# An antibody Fv against a bacterial ribonuclease P protein

## The starting interface

We begin with an antibody Fv that rests both its heavy chain (HC) and its light chain (LC) against the protein component of bacterial ribonuclease P. All the structures and outcomes here are computed, and none is measured.

Target: MKGFRLEKRRILGGRNEFNEIFNHGRRVSSKHFLLLTQKAEESKFAFTVSRKIGGAVRRNFAKRRLREILRLNQERLPEKIHIILQAKPGFERTNFELLSEEFVVLLKKIKPIN

Starting design: VH: DVQLQESGPSLVKPSQTLSLTCSVTGDFDIFDSWSWIRKFPGNRLEYMGYVYSSGSAYYNPSLKSRISITRDTSKNQYYLDLNSVTTEDTATYYCANDDGEYWGQGTLVTVSA VL: DIVLTQSPATLSVTPGNSVSLSCRASQSIIQMLHWYQQKSHESPRLLIKYADERASGIPSRFRGRGRGTRFRLSINSVETEDFGMYFCQQSFDLPYTFGGGTKLEIK

A model of the two together, with the target as the first chain:
């Protein structure tokens, strides 16, 4: 029902792809997320975690939650987009349902409004 | 740090176009968006819209037919055009970055015959 | 549009005392609520972002809290420089909107 796993080919695979988004992407923020986006020929994703969240255990937990949040909302994403999604400090202590609501609001900001 | 400054006419006649410029200096990130906000007499604030450095823009629906927000990235300038003004458009106009951490000083625009 | 209702409209306080300002949203905005201070003849100054996060350079006597529809700004031990207007602003849905403001004045 929340059916589709993130396919491996949809994960940003290299430093060059990652750096391209940092150099040319749009930045959009909320309390617990930083989102960097760029138009692309396909949809690919990367996940990062703020070093301020703490050590490897906390960051790995946050990264798993980031992936799950994106996976559950894949149908809300624009097509043909590269996304870097970062967990900001406080993410790791915030209820999953609240983070999910916040993420849906954040996605509205990346949609063209013209 | 970032500094913003509004410029433009302080007096505009009804039915004319109000045109303002926001000049941005300092540590500028071309991926940020920049907003226009106005404050009416009586302390009412209105969010007018924003533009990204890419040129994508949002306009408050209450102003959609009259407003245009544009930019010139080579000059680090962001522009507000508000068409067909009336005395009800008299306000102090501010530009700000998208997070609201940096604001210009504001410019009072009076619409009067 | 999301309506933000601030109360009280005016709040008189003696310096050194503490106050709390209220902002109520017409629907849930989760924590997408920000607080600004505006003194006479100045631009708005961001105090609190996302309900409870102090902006850079803001003294710790300013504290925000809230979630959903009810939000408060607390100022512990008010200083003379704190008098002025306070506005809440939501960034949950477009158009973004502001509250009507609370005037903090000397008693």
């Amino acid at each position: 029902m929340k059916g589709f796993r993130l396919e491996k080919r949809r994960i940003l695979g290299g430093r060059n792809e990652f750096n391209e988004i940092f150099n040319h992407g749009r930045r959009v923020s909320s309390k617990h997320f930083l989102l960097l986006t760029q138009k692309a020929e396909e949809s690919k994703f990367a996940f990062t975690v703020s070093r301020k969240i703490g050590g490897a255990v906390r960051r790995n937990f946050a990264k798993r939650r980031l992936r799950e949040i994106l996976r559950l909302n894949q149908e809300r994403l624009p097509e043909k987009i590269h996304i870097i999604l970062q967990a900001k400090p406080g993410f790791e202590r915030t209820n999953f349902e609240l983070l999910s609501e916040e993420f849906v609001v954040l996605l509205k900001k990346i949609k063209p409004i013209n | 740090d970032v500094q913003l400054q509004e410029s433009g006419p302080s007096l505009v006649k009804p039915s004319q176009t109000l045109s303002l410029t926001c000049s941005v200096t300092g540590d500028f990130d071309i991926f940020d968006s920049w907003s226009w906000i106005r404050k009416f007499p009586g302390n009412r604030l209105e969010y007018m819209g924003y533009v990204y450095s890419s040129g994508s823009a949002y306009y408050n629906p209450s102003l959609k037919s009259r407003i245009s927000i544009t930019r010139d990235t080579s000059k680090n300038q962001y522009y507000l055009d508000l068409n067909s003004v009336t005395t009800e458009d008299t306000a102090t106009y501010y530009c700000a970055n998208d997070d609201g951490e940096y604001w210009g000083q504001g410019t009072l625009v009076t619409v009067s015959a | 549009d999301i309506v933000l209702t601030q109360s009280p409209a005016t709040l008189s306080v003696t310096p050194g005392n503490s106050v709390s300002l209220s902002c109520r949203a017409s629907q849930s905005i989760i924590q997408m609520l920000h607080w600004y201070q505006q003194k006479s003849h100045e631009s708005p100054r961001l105090l609190i972002k996302y309900a409870d996060e102090r902006a850079s350079g803001i003294p710790s006597r300013f504290r925000g809290r809230g979630r959903g529809t009810r939000f408060r700004l607390s100022i512990n031990s008010v200083e003379t420089e704190d008098f002025g207007m306070y506005f809440c602003q939501q960034s949950f849905d477009l158009p973004y909107t502001f509250g009507g403001g609370t005037k903090l004045e000397i008693k």

Numbering is sequential along each chain, and residues without an HC or LC label belong to the target.

The LC makes most of the contacts. LC Gln31 and LC Tyr50 lie against target Lys31, LC Tyr50 adds a backbone hydrogen bond to it, and LC Asp52 pairs with its charge. LC Met32 and LC Tyr50 meet Ser30, LC Ile30 rests on Glu101 and Glu102, and LC Phe92 covers Val105. Across the interface, HC Tyr52 touches Arg26 and HC Tyr58 touches Ile113.

Each step edits the best design so far, which we call the reference. Edits carry forward only when they improve on it.

## The LC loops, from Lys31 to the target's tail

Step 1 makes LC Q31F and LC D52S, changing two partners of Lys31. Predicted binding is weaker, and the model cannot place the Fv with confidence. Losing the salt bridge is a plausible cause, though the edits cannot be separated.

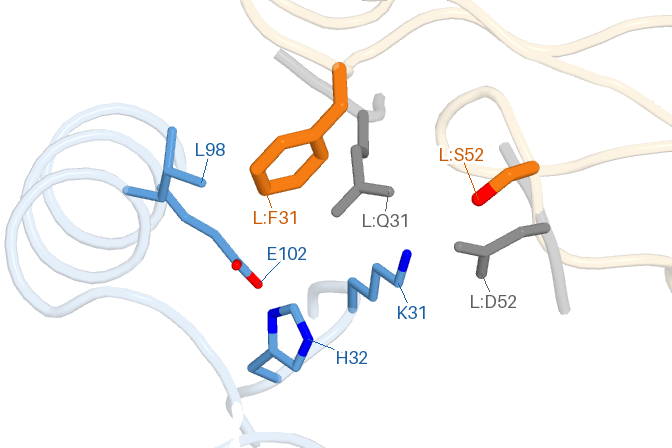
LC Q31F and LC D52S appear with old side chains in gray, new ones in orange, and target Lys31, His32, Leu98 and Glu102 in blue. Only one of the repeated predictions is pictured each time, with dashes for its possible hydrogen bonds; the description keeps to bonds found in a majority of the models.

Step 2 pairs LC I30V with LC Y50N. The isoleucine lies on Glu101 and Glu102, the tyrosine on Ser30 and Lys31. Computed binding goes down sharply, and no reliable pose emerges. Both side chains shrink, which may loosen two patches at once.

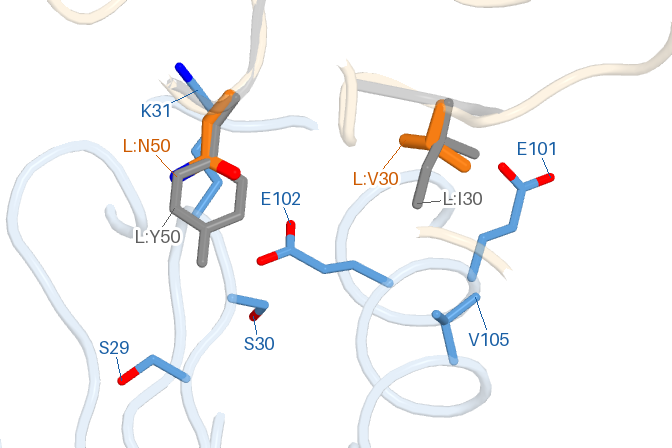
LC Y50N and LC I30V are laid onto the earlier pose beside target Ser30, Lys31, Glu101 and Glu102.

In step 3, LC Y50I, LC D52G and LC F92N replace the ring on Ser30 and Lys31, the salt bridge to Lys31 and the ring on Val105. The variant is far inferior by the score. Its placement is uncertain, perhaps because so much of the original interface is removed together.

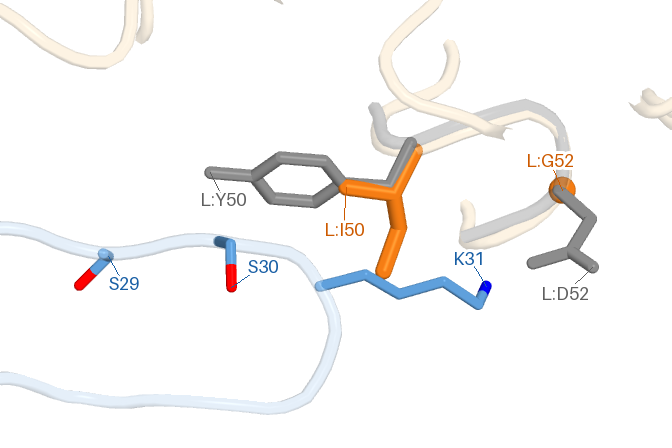
LC Y50I and LC D52G are overlaid on the earlier pose near target Ser29, Ser30 and Lys31.

Step 4 makes LC S91T and LC L94R. The serine only grazes Val105 and Lys109, and the leucine hardly reaches Ile113. The pair is predicted to strengthen binding, so both edits enter the reference. LC Thr91 makes a backbone hydrogen bond to Lys109, while LC Arg94 lies against Ile113 and hydrogen bonds to the backbone of Lys111. Arginine probably suits this tail because its long stem can pack while its tip reaches an exposed carbonyl, but neither edit is tested alone.

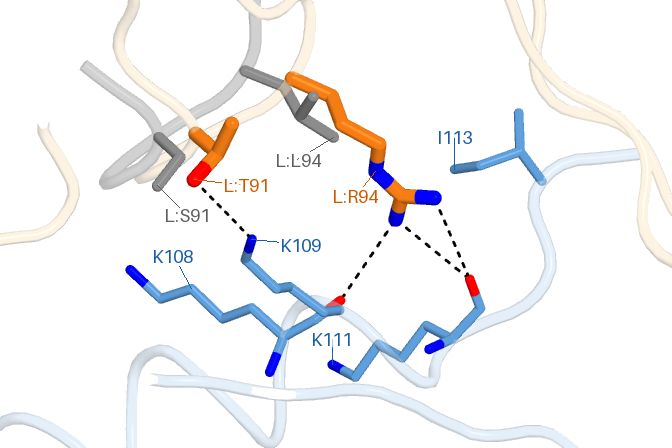
LC L94R and LC S91T are shown with target Lys108, Lys109, Lys111 and Ile113.

## The Ser30 loop, the helix and the HC flank

Step 5 combines HC S54Q, at a serine with no lasting contact, and LC Y50D, at the ring on Ser30 and Lys31. Predicted binding is much weaker, with no dependable pose. An acid beside a lysine sounds attractive, but here charge seems a poor substitute for the ring's broad surface.

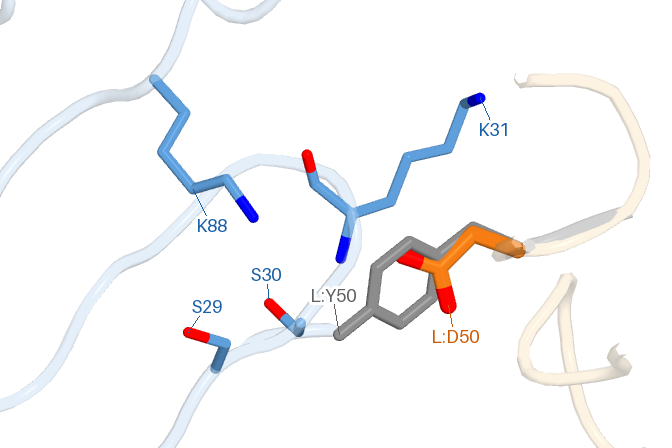
LC Y50D is laid onto the earlier pose among target Ser29, Ser30, Lys31 and Lys88.

Step 6 exchanges two tyrosines through HC Y58N and LC Y50N. The first touches Ile113, the second Ser30 and Lys31. By the model, this design is less likely to bind. HC Asn58 loses hold of Ile113, although LC Asn50 keeps both neighbors and hydrogen bonds to the Ser30 backbone. The Fv shifts, gaining contacts such as HC Asp32 on Arg26 and losing others, including a salt bridge from framework LC Arg67 to Glu101. The gains apparently do not repay the losses.

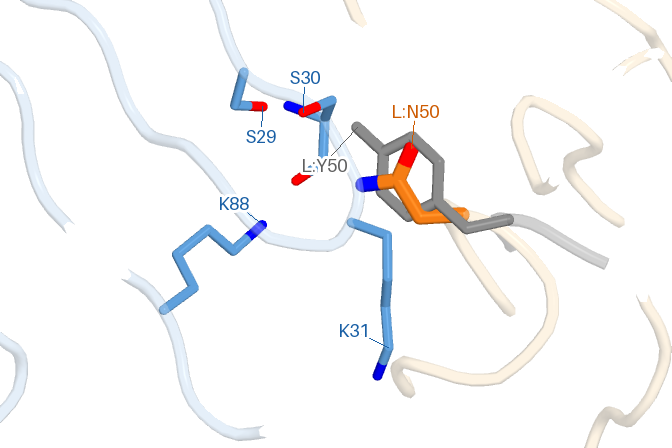
LC Y50N is shown beside target Ser29, Ser30, Lys31 and Lys88.

Step 7 brings LC I30K and LC F92I. Both old residues touch Val105 in the reference, and the isoleucine also meets Glu101 and Glu102. Computed binding goes down steeply, and the pose is unresolved. Despite its glutamates, this helix may reward a close nonpolar fit more than an opposite charge.

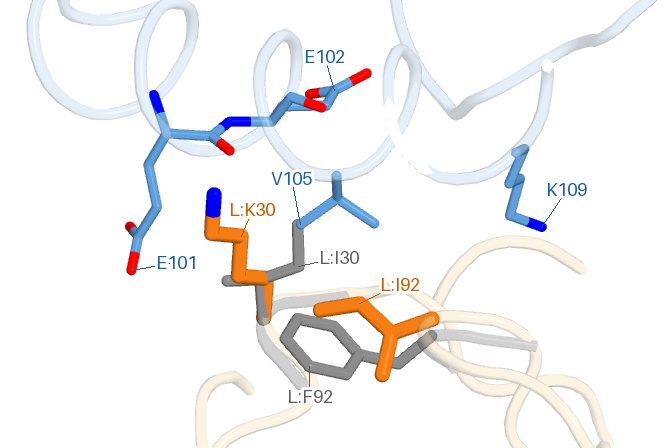
LC I30K and LC F92I are overlaid on the earlier pose with target Glu101, Glu102, Val105 and Lys109.

Step 8 makes HC Y59T, LC Y50L and LC Y96N. HC Tyr59 brushes Asn114, LC Tyr50 lies on Ser30 and Lys31, and LC Tyr96 skims Lys109. Together these edits are predicted to weaken binding greatly. No trustworthy contacts emerge, but losing LC Tyr50, the most engaged of these rings, is the likeliest cause.

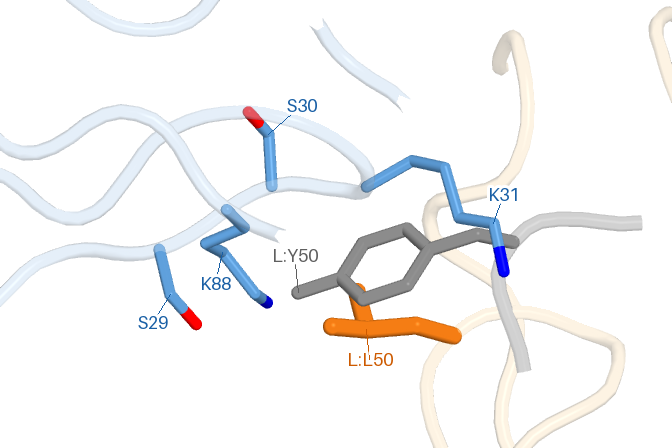
LC Y50L appears with target Ser29, Ser30, Lys31 and Lys88.

Step 9 joins HC F28T, LC Q31T and the reversal LC T91S. The phenylalanine has no stable partner, the glutamine touches Lys31, and the threonine bonds to Lys109. The result is inferior by the score. LC Ser91 keeps the backbone bond and HC Tyr52 gains a hydrogen bond to Arg26, but LC Thr31 scarcely reaches Lys31. That shorter reach may contribute to the decline.

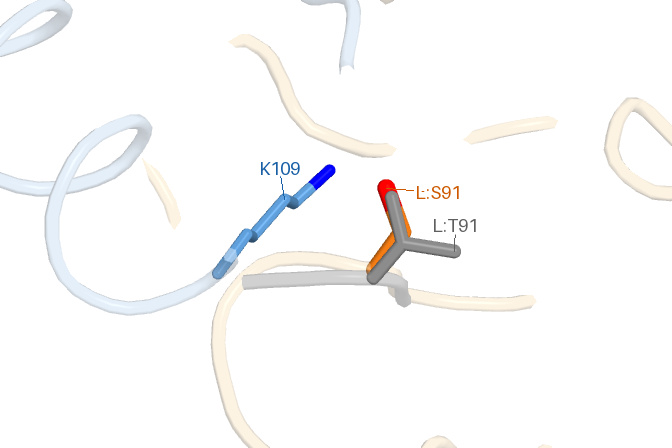
LC T91S is shown next to target Lys109.

In step 10 we have HC S56L, where serine lightly touches Asn114, and LC Y50R, at the contact with Ser30 and Lys31. The model finds binding far less likely and offers no firm pose. Arginine would put positive charge near Lys31, a possible penalty on top of losing the ring.

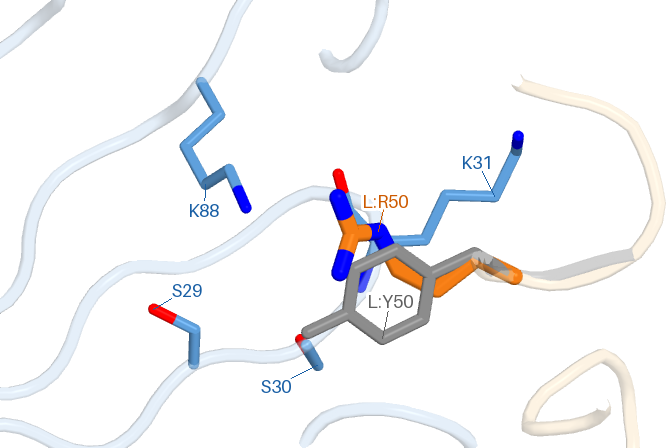
LC Y50R is set onto the earlier pose near target Ser30, Lys31 and Lys88.

Step 11 introduces LC Y50I and LC T91I, replacing the ring against Ser30 and Lys31 and the threonine bonded to Lys109. Predicted binding is far weaker, and the Fv has no clear placement. A branched isoleucine probably cannot reproduce tyrosine's flat face, though either edit could contribute.

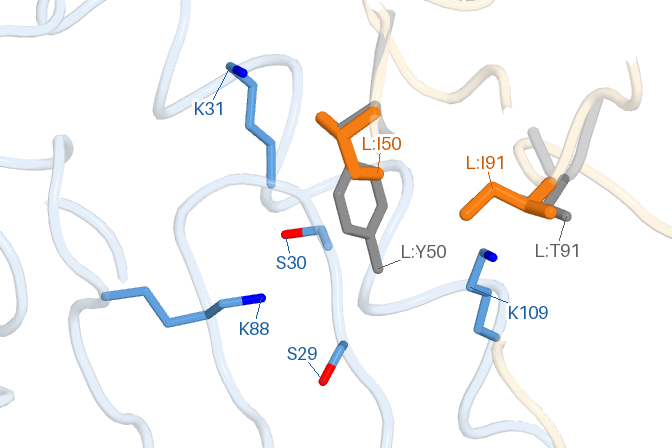
LC Y50I and LC T91I are laid onto the earlier pose with target Ser30, Lys31 and Lys109.

Step 12 makes HC A57L and LC D52E. The alanine has a backbone hydrogen bond to Asn114, and the aspartate forms the salt bridge to Lys31. Computed binding goes down a long way, leaving no reliable contacts to explain why. The charge is preserved, so leucine's bulk or glutamate's extra length may be responsible.

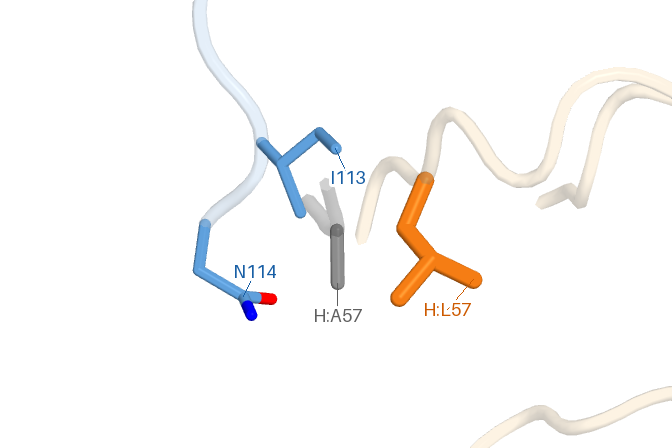
HC A57L is shown with target Ile113 and Asn114.

Step 13 adds charges through LC I30R and LC Y50E. The isoleucine rests on Glu101, Glu102 and Val105, the tyrosine on Ser30 and Lys31. By the score this is greatly inferior, and the pose is uncertain. Each new charge has an opposite one nearby, yet that again seems insufficient to replace packing.

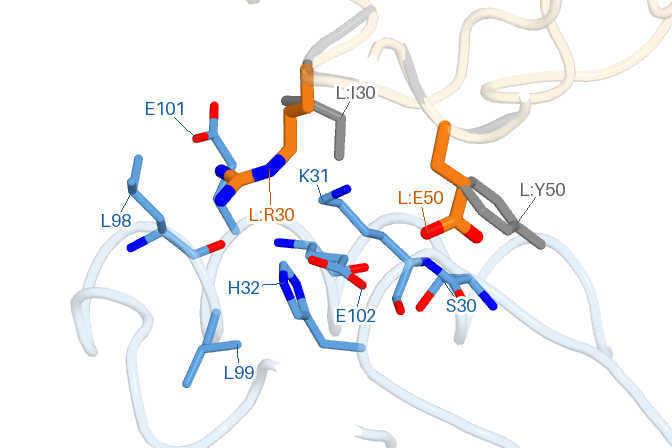
LC Y50E and LC I30R are overlaid on the earlier pose beside target Ser30, Lys31, Glu101 and Glu102.

Step 14 combines LC Q31Y and LC Y50S, at two residues that lean on Lys31. The combination is predicted to weaken binding severely, and no convincing pose is found. A tyrosine added on the neighboring loop apparently cannot make up for the one removed.

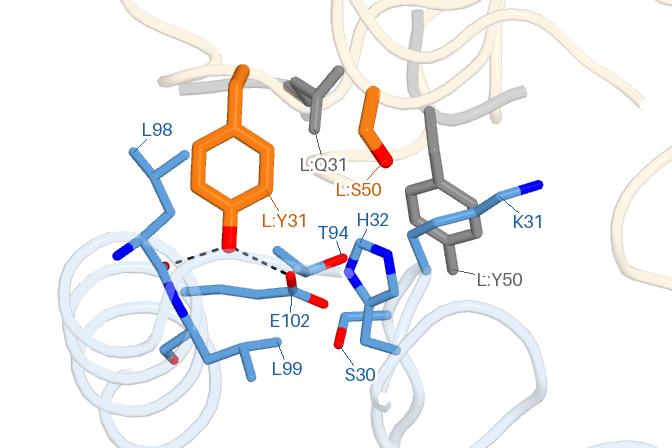
LC Q31Y and LC Y50S appear with target Ser30, Lys31, His32, Leu98 and Glu102.

Step 15 makes HC S54L, LC Y50K and LC D52P. The serine has no regular partner, while the tyrosine and aspartate both hold Lys31. Predicted binding is much weaker, with no settled placement. Lysine may repel Lys31 just as the balancing acid disappears, and proline may distort the loop.

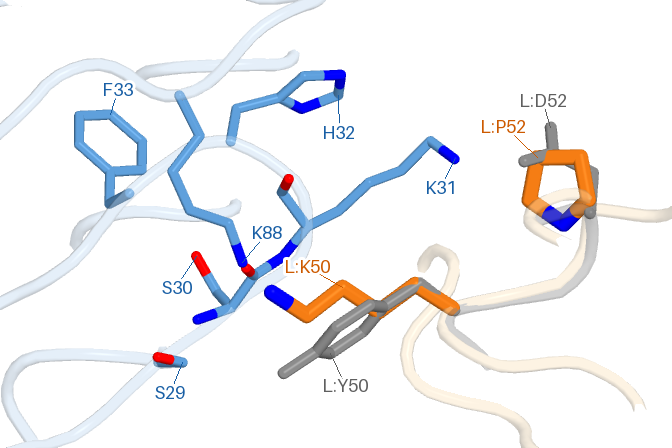
LC Y50K and LC D52P are set onto the earlier pose near target Ser30, Lys31, His32 and Lys88.

## The Arg27 strand and the His32 patch

Step 16 brings HC F31N, LC I30L and LC Q31F. The phenylalanine has no persistent contact, the isoleucine lies on Glu101, Glu102 and Val105, and the glutamine touches Lys31. Computed binding goes up, and this becomes the reference.

HC Asn31 hydrogen bonds to the backbones of Phe22 and Gly25, nestles against Gly25, Arg27 and Leu36, and pairs backbone to backbone with Arg27. Beside it, HC Asp29 and HC Asp32 gain salt bridges to Arg27. A small polar side chain may let this whole loop settle against the strand.

Meanwhile, LC Leu30 touches Leu98, Glu101 and Glu102, and LC Phe31 spans Lys31, His32, Leu98 and Glu102. LC Met32 trades Ser30 for Val105, and LC Arg67 loses its salt bridge. No single edit can take the credit. Notice that LC Q31F also appears in step 1, which suggests that the trouble there lies with LC D52S or the different background.

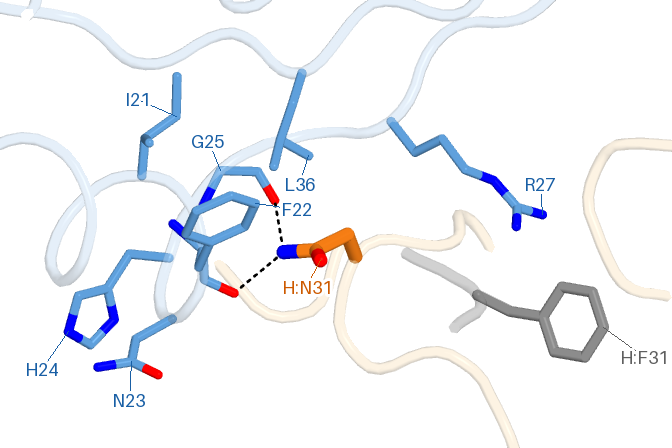
HC F31N is shown, with the old binder laid onto the new pose, among target Phe22, Gly25, Arg27 and Leu36.

Step 17 makes HC S56D and LC F31Y. The serine now just grazes Arg26, and the phenylalanine covers Lys31, His32, Leu98 and Glu102. Predicted binding is stronger, and both edits are kept. HC Asp56 lies against Arg26 and forms a salt bridge with it. LC Tyr31 retains the ring's contacts and adds a hydrogen bond to Glu102, while HC Ile30 comes to touch Asn23. Each edit seems to add a polar partner without sacrificing packing, though their shares are unknown.

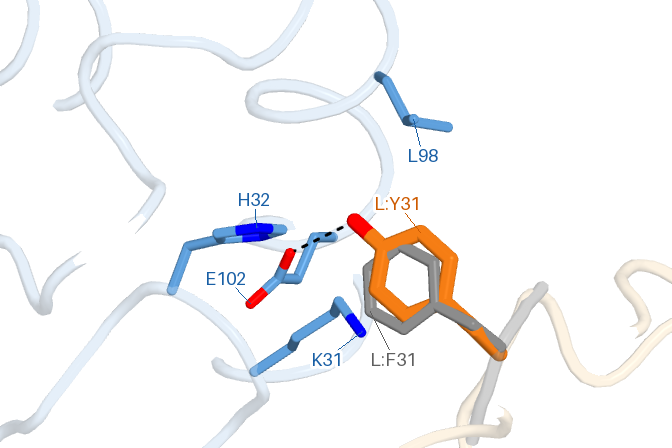
LC F31Y appears with target Lys31, His32, Leu98 and Glu102.

## The whole interface

The design from step 17 is the best overall, with predicted binding far stronger than at the start. It carries HC F31N and S56D, together with LC I30L, Q31Y, S91T and L94R.

Final design: VH: DVQLQESGPSLVKPSQTLSLTCSVTGDFDINDSWSWIRKFPGNRLEYMGYVYSSGDAYYNPSLKSRISITRDTSKNQYYLDLNSVTTEDTATYYCANDDGEYWGQGTLVTVSA VL: DIVLTQSPATLSVTPGNSVSLSCRASQSILYMLHWYQQKSHESPRLLIKYADERASGIPSRFRGRGRGTRFRLSINSVETEDFGMYFCQQTFDRPYTFGGGTKLEIK

Its interface is modelled with confidence. In this pose LC Arg94 still rests on Ile113, but its hydrogen bond goes to the backbone of Lys108.

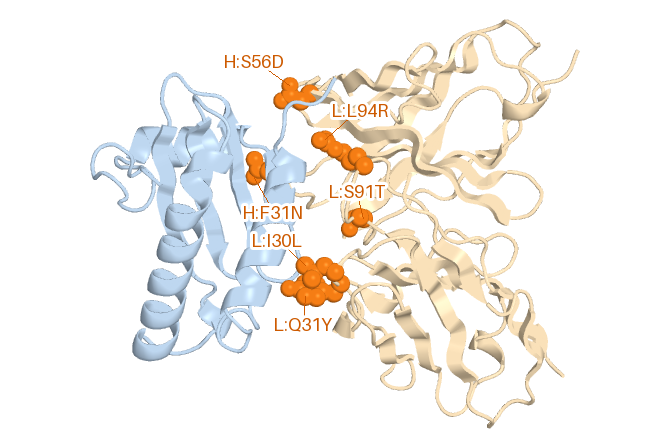
The final complex has the target in pale blue, the binder in pale orange, and side chains that differ from the start as orange spheres.

So what does this target want? Around Ser30 and Lys31, the predictions favor the flat ring of LC Tyr50 and the short acid of LC Asp52. Every variant lacking either fares worse, although each carries other edits too. Along the helix they favor nonpolar packing from LC Leu30, LC Met32 and LC Phe92, with the aromatic LC Tyr31 bridging loop and helix and bonding to Glu102.

At the basic strand, they favor the small amide of HC Asn31, the ring of HC Tyr52, and acids facing the arginines: HC Asp29 and HC Asp32 for Arg27, HC Asp56 for Arg26. Toward the tail, they favor backbone hydrogen bonds involving LC Thr91 and LC Arg94, with HC Tyr58 covering Ile113.

The predictions argue against shrinking the engaged rings, and against swapping packing for charge at LC positions 30 and 50. Added charge fares best where the old side chain hardly reaches the target and the existing packing stays in place.